# Side-chain swaps in a minibinder against a Natrialbaceae Tat signal sequence protein

The starting design is a 67-residue minibinder with no reliably predicted position on its target, a Natrialbaceae protein annotated as a Tat (twin-arginine translocation) pathway signal sequence. The target chain shown may be a single domain of that protein.

Target sequence: MQEDQIQEKPTSEPISRRRFAASSAAAAVGLTTIPGTVLANRKDDPTNFDPDDRKGVIKFIKAHDSSDHPEELEDDLTKSQEEGVIDVLLNPEWDYQTEVIGVSEVEPNSEWSEQPESHTARATIAGNVRYRFEQTLIWEYNGDTWRNASTDQDGNGDSFTDYDGEVSSQIRNQTDERFDARERGEFSLNVGTTWRTVTATITHRCEANGNAELINEDTPL

Starting binder: RKIDISIRPFPNDNDNYVRLLVRIRITDDDGDVEDTIRIILKYDLANGSFRILRRFRSFRGLAFRLR

Predicted complex (target, then binder):
């Protein structure tokens, strides 16, 4: 029985190497005096903003929108500035748009009606839509009950935001008179070297009378 | 500019027809989505005919300005 050749596992790197490599905060004292920052005209440089100043971050986003080389602007940001941009992108003005396409009978002289609906949540910063999440749904109804419900999602983003696709698409909480249609999709936000993933949600409660009501709490995120 | 068309079932339990969701995605040269058009169709299995459940309307997935 010669099984205890179990080597002691950790040839772990000492945390002190991490301290030296990770003491970028101490090295940041030198970085706060980077010649480019000192030599640049700070009023004309769109990368000269306080990451906690929403107006300054929005100014950067607008400059980024207009730049022929937006990646170069991102390369000039500090980590704190990248996080500031992400925080603004995560706290947009949200606005819901509903398109109701018209009620039709399922068949001639049928008691059943159907209505396709499109519900879009739009994330807006300074009047520009940055990303959106959309639910398309349809169900059949007759005033007493429902049947044949389907829901689907789509999304798109801007230069900082990618729609990564479906997390879930569900018909839930069914009773004879109602159901919930819930779409959950994933978005990635990328600014410079900083990235985040978030899940957007749109849920509508749909009823046997043709009504659909948004039942999300406040925002999709 | 690129145009991508996808067709998928929009499931139902009715033997008399099939519902389809057609998505048309229009993308500019930079890879950004310019427009998304959605069409919900009903195909009558007995008669072999299509009926559009929705009159053609464009779903605009592009940037909107606040008013």
């Amino acid at each position: 029985m010669q099984e205890d050749q179990i080597q002691e596992k950790p040839t772990s790197e000492p945390i002190s190497r991490r301290r030296f490599a990770a003491s970028s905060a101490a090295a940041a004292v030198g970085l706060t005096t980077i010649p480019g920052t000192v030599l640049a005209n700070r009023k004309d440089d769109p990368t000269n903003f306080d990451p906690d100043d929403r107006k300054g971050v929005i100014k950067f986003i607008k400059a980024h929108d207009s730049s022929d080389h937006p990646e170069e602007l991102e390369d000039d940001l500090t980590k704190s500035q990248e996080e500031g941009v992400i925080d603004v992108l995560l706290n947009p003005e949200w606005d819901y748009q509903t398109e109701v396409i018209g009620v039709s009978e399922v068949e001639p002289n049928s008691e059943w009606s159907e209505q396709p609906e499109s519900h879009t949540a739009r994330a807006t910063i300074a009047g520009n839509v940055r990303y959106r999440f959309e639910q398309t749904l349809i169900w059949e109804y007759n005033g007493d009950t429902w049947r044949n419900a389907s829901t689907d999602q789509d999304g798109n983003g801007d230069s900082f935001t990618d729609y990564d696709g479906e997390v879930s698409s569900q018909i839930r909480n069914q009773t004879d008179e109602r159901f919930d249609a819930r779409e959950r999709g994933e978005f990635s936000l990328n600014v410079g070297t900083t990235w985040r993933t978030v899940t957007a949600t749109i849920t509508h409660r749909c009823e046997a009378n043709g009504n659909a009501e948004l039942i999300n709490e406040d925002t999709p995120l | 500019r690129k145009i991508d068309i996808s067709i998928r079932p929009f499931p139902n339990d009715n033997d008399n027809y099939v519902r389809l969701l057609v998505r048309i995605r229009i993308t500019d040269d930079d890879g950004d989505v310019e427009d998304t058009i959605r069409i919900i169709l009903k195909y009558d299995l007995a008669n072999g005919s299509f009926r559009i459940l929705r009159r053609f309307r464009s779903f605009r997935g592009l940037a909107f300005r606040l008013r």

All structures and binding outcomes here come from computation, not experiment. Each round alters the parent sequence, meaning the best binder so far.

## Round 1: R65L

Binder R65, in the helix, has no assignable contacts. After R65L, the binder is predicted to hold the target about as tightly as the parent sequence does. It still finds no settled position, and the swap is dropped.

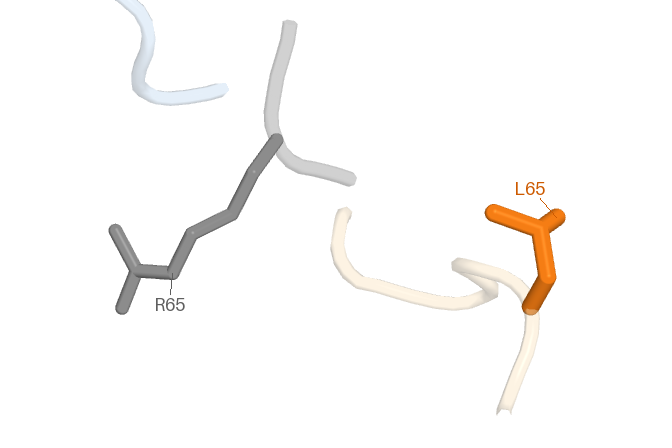
R65L, with the old binder laid onto the new pose, the old side chain gray and the new one orange; target residues, blue in close-ups, are too distant to draw. Throughout, dashed lines are the polar contacts of just the one model drawn; the text goes by what most predictions agree on, which may be fewer bonds.

## Round 2: R23K

Binder R23, on strand 2, likewise has no defined partner. With R23K, predicted binding improves, and the swap is kept. The binder now docks, with K23 forming a salt bridge to target D152 and a hydrogen bond to the backbone of target Q153. Since the charge is unchanged, lysine's shorter reach and compact tip probably fit this spot better.

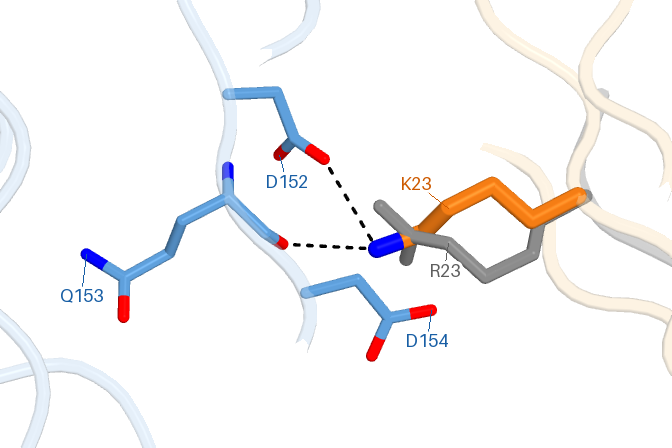
R23K with target D152, Q153 and D154.

## Round 3: F56W

Binder F56, on strand 4, rests against target E99, P116, E117, S118 and T136. F56W roughly matches the parent sequence in the prediction and is not adopted. The larger ring covers the same residues. Elsewhere, target N156 gains contact with binder V33 but loses a hydrogen bond from binder R25, possibly an even trade.

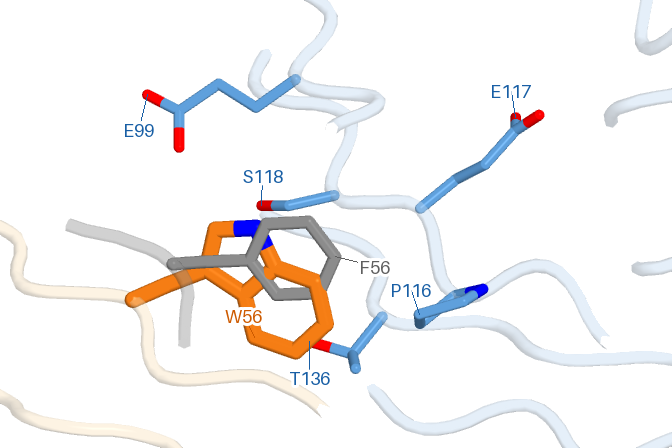
F56W with target E99, P116, E117, S118 and T136.

## Round 4: K23W

Binder K23 engages target D152 and the Q153 backbone. Variant K23W shows a large loss in computed affinity, so lysine stays. The binder no longer has a dependable pose, which suggests that a bulky, neutral ring cannot replace this charged anchor.

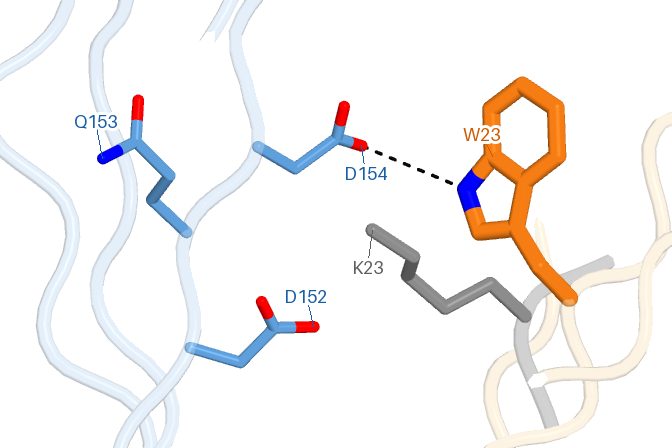
K23W with target D152, Q153 and D154.

## Round 5: F56H

Binder F56 lies on the patch around target P116 and T136. Swap in F56H and the model gives a weaker binder, which is discarded. The pose shifts and H56 hydrogen-bonds to target E99 and E134. Binder R54 gains a salt bridge to target E99, while binder R38 loses its hydrogen bond to target S118. The new polar links apparently cannot repay the lost packing of a larger, more hydrophobic ring.

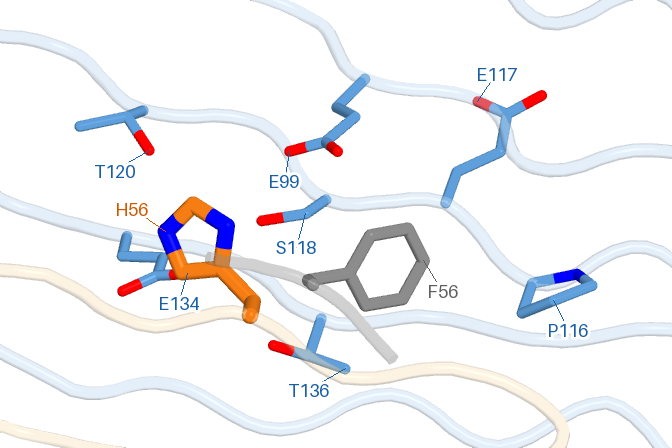
F56H with target E99, P116, E117, S118, T120, E134 and T136.

## Round 6: R54Y+R55A+R65L

On binder strand 4, R54 leans on target P116 and R55 has no lasting partner, while in the helix R65 grazes target G157, D158 and S159. After R54Y+R55A+R65L, the binder is predicted to hold on more tightly, and all three swaps carry forward.

In a shifted pose, Y54 lies against target I101, P116 and S118 and hydrogen-bonds to the last. Binder A55 only brushes target I101, L65 makes no steady contact, and binder R8 gains a hydrogen bond to the target T151 backbone. Tyrosine's mix of packing and hydrogen bonding may help, but no single swap can be credited.

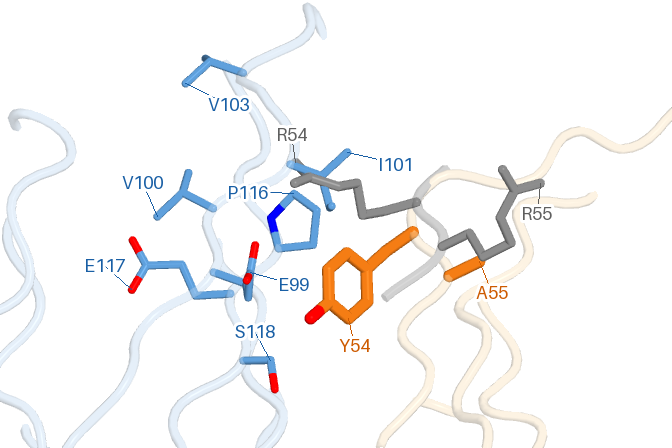
R54Y+R55A with target residues including I101, P116 and S118.

## Round 7: L62I

Binder L62, in the helix, has no persistent target contact. L62I would probably leave predicted binding about unchanged, and it is not kept. I62 just reaches target E99, while the shifted binder loses R8's bond to target T151 and R38's packing against target E134. The position seems peripheral.

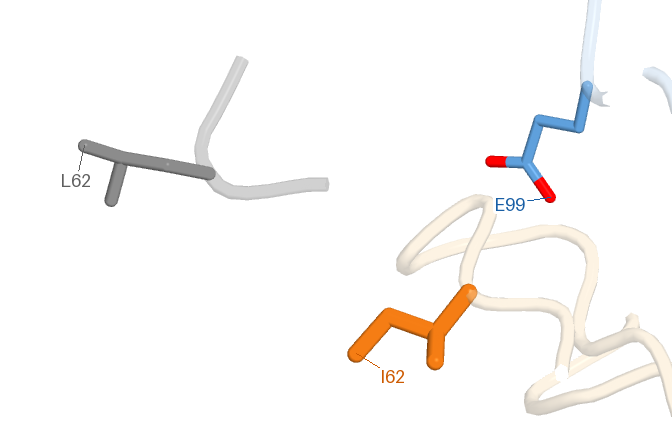
L62I with target E99, the old binder laid onto the new pose.

## Round 8: A63Y

Binder A63, also helical, sits against target N128. A63Y underperforms the parent sequence in the prediction and is rejected. The pose moves and Y63 finds no steady partner, perhaps because the ring cannot fit where the methyl group does.

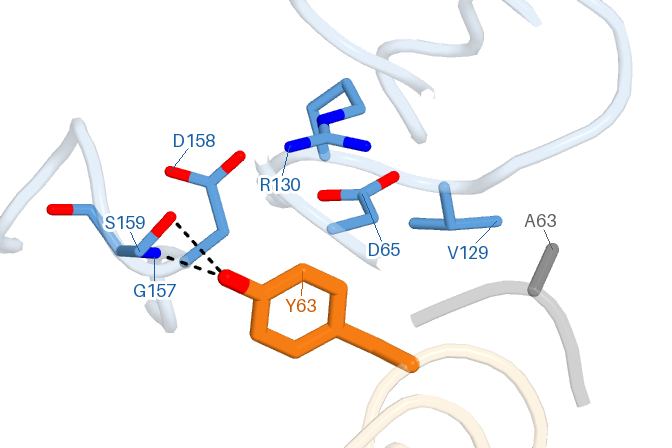
A63Y with target D65, V129, R130, G157, D158 and S159, the old binder laid onto the new pose.

## Round 9: R19K

Binder R19, on strand 2, lies along target I138, forms a salt bridge with target E140 and hydrogen-bonds to the target N148 backbone. Variant R19K loses computed affinity, so arginine stays. In the shifted pose, K19 pairs with target E114 and E140 but gives up the packing and the backbone bond. Charge alone seems insufficient here, where arginine's flat, branched tip can serve several partners.

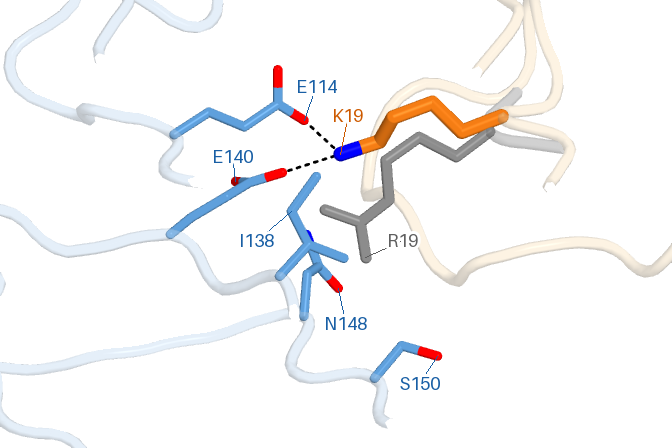
R19K with target E114, I138, E140, N148 and S150.

## Round 10: N12V

Binder N12, in a loop, contacts target N148. Swap in N12V and the result is a stronger predicted binder, which becomes the parent sequence. V12 touches the same residue, the pose shifts, and binder R8 loses its bond to the target T151 backbone. These contacts do not explain the gain.

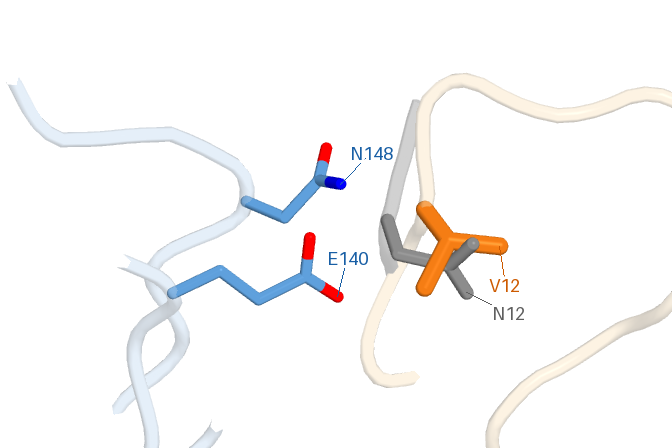
N12V with target E140 and N148.

## Round 11: S58R

Binder S58, on strand 4, hydrogen-bonds to target R132 and E134. After S58R, the modelled grip is about as tight as before, and serine stays. R58 forms a salt bridge with target E134 and a hydrogen bond with target T120, but also presses against the positive target R132. Repulsion may cancel the benefit.

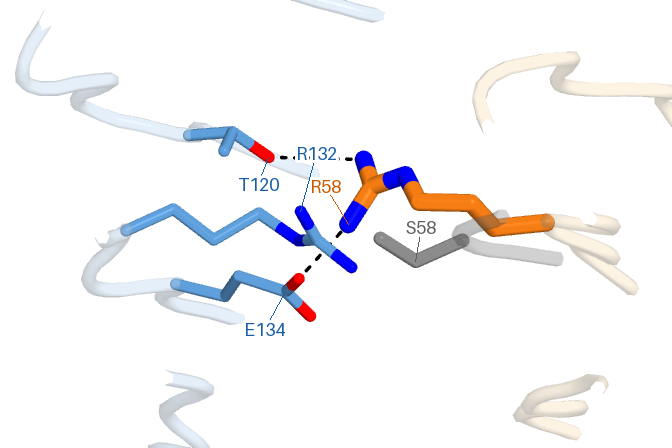
S58R with target T120, R132 and E134.

## Round 12: P11T+V12Y+K23Q

In the binder loop, P11 skims target N148 and S150 and V12 rests on N148, while binder K23 holds target D152 and Q153. With P11T+V12Y+K23Q, binding is expected to suffer, and the set is dropped.

The pose shifts, with T11 grazing target A149 and S150 and Y12 still on target N148. Q23 loses both of lysine's bonds and only brushes target D154. The missing charge is a plausible cause, consistent with round 4, though the loop swaps may contribute.

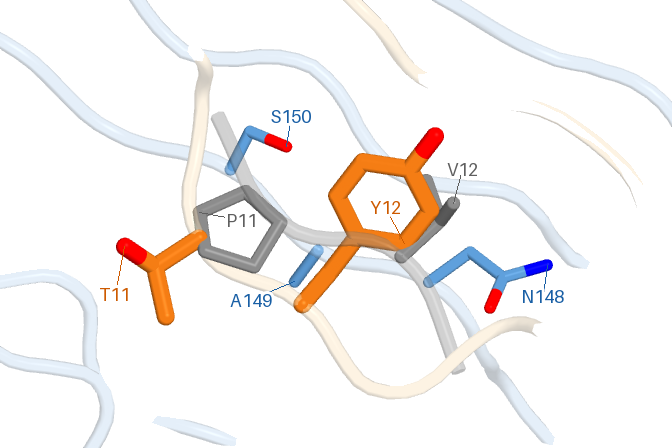
P11T+V12Y with target N148, A149 and S150, the old binder laid onto the new pose.

## Round 13: F56W

In the current parent sequence, binder F56 contacts target P116, E117 and S118. F56W far outperforms that sequence in the prediction and is kept. W56 settles against target I101, S118 and T136. As the pose shifts, binder R8 meets target D152, binder F10 meets target T136, and binder R19 gains a salt bridge to target E114, although binder R38 loses hydrogen bonds.

The same swap is neutral in round 3, so its value appears to depend on the swaps adopted since. Nearby binder Y54 and A55 may let the larger ring seat differently.

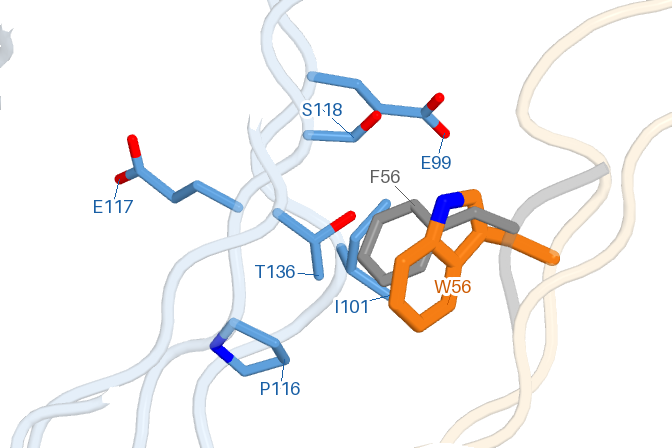
F56W with target E99, I101, P116, E117, S118 and T136.

## Round 14: F10I

Binder F10, in a loop, spans target T136, I138, S150, T151 and D152. Variant F10I shows a loss in predicted affinity and is rejected. I10 reaches only target I138 and S150, and in the shifted pose binder V12 and D13 release target N148. The broad ring probably both covers this surface and positions the loop.

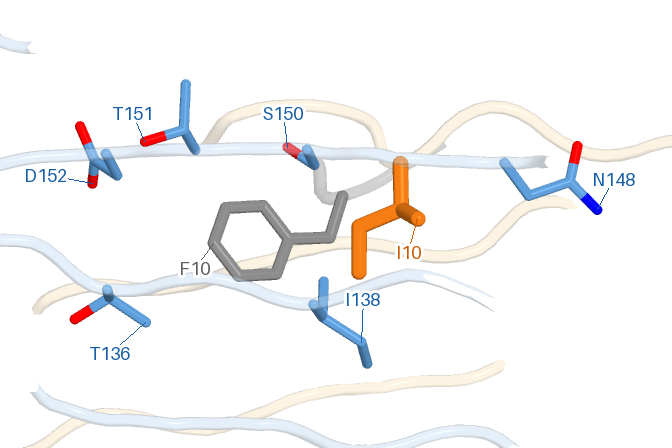
F10I with target T136, I138, N148, S150, T151 and D152.

## Round 15: L66K

Binder L66, in the helix, has no regular target partner. Swap in L66K and the design is predicted to bind much like the parent sequence, which is retained. The pose shifts and binder T36 loses a hydrogen bond to target R132. K66 also stays off the target, which likely explains the indifference.

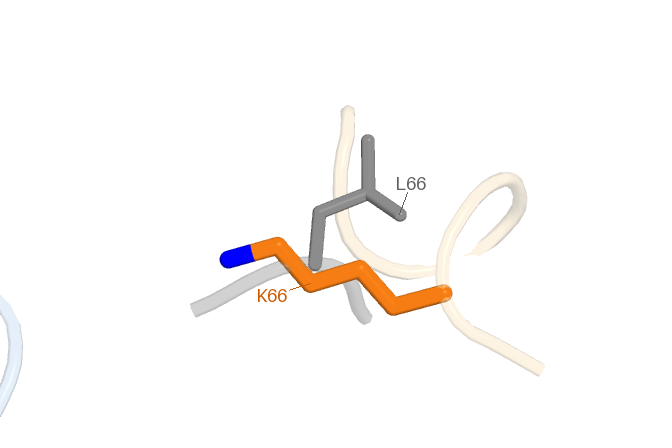
L66K, with no target residue near enough to draw.

## The best design and what the target favors

The best design comes from round 13 and carries N12V+R23K+R54Y+R55A+F56W+R65L. It has a confidently modelled interface and is predicted to bind far better than the start.

Final binder: RKIDISIRPFPVDNDNYVRLLVKIRITDDDGDVEDTIRIILKYDLANGSFRILYAWRSFRGLAFLLR

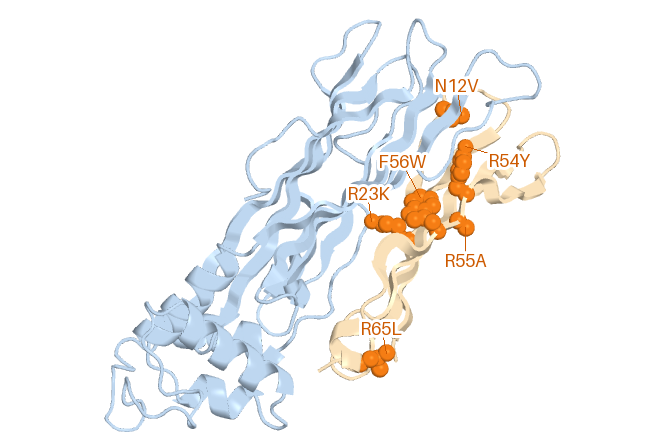
The final complex, with the target pale blue, the binder pale orange and side chains that differ from the start as orange spheres.

The predictions favor a binder that lays positive side chains across the target's acidic strands. Binder R8 and K23 pair with target D152, R19 with target E114 and E140, R25 with target D154, and R38 with target E134 and D154. Shape matters alongside charge, with lysine preferred at binder position 23 and arginine at 19.

Aromatic rings supply much of the packing: binder F10 over target T136, I138 and S150, Y54 beside target I101 and P116, and, in this background, W56 on target I101, S118 and T136. Valine is favored over asparagine at binder position 12, and serine suffices at 58.

The predictions argue against neutral replacements for binder K23, a smaller polar ring at 56, a smaller aliphatic side chain at 10 and bulk at 63. The single swaps tried at helix positions 62, 65 and 66 offer no predicted gain.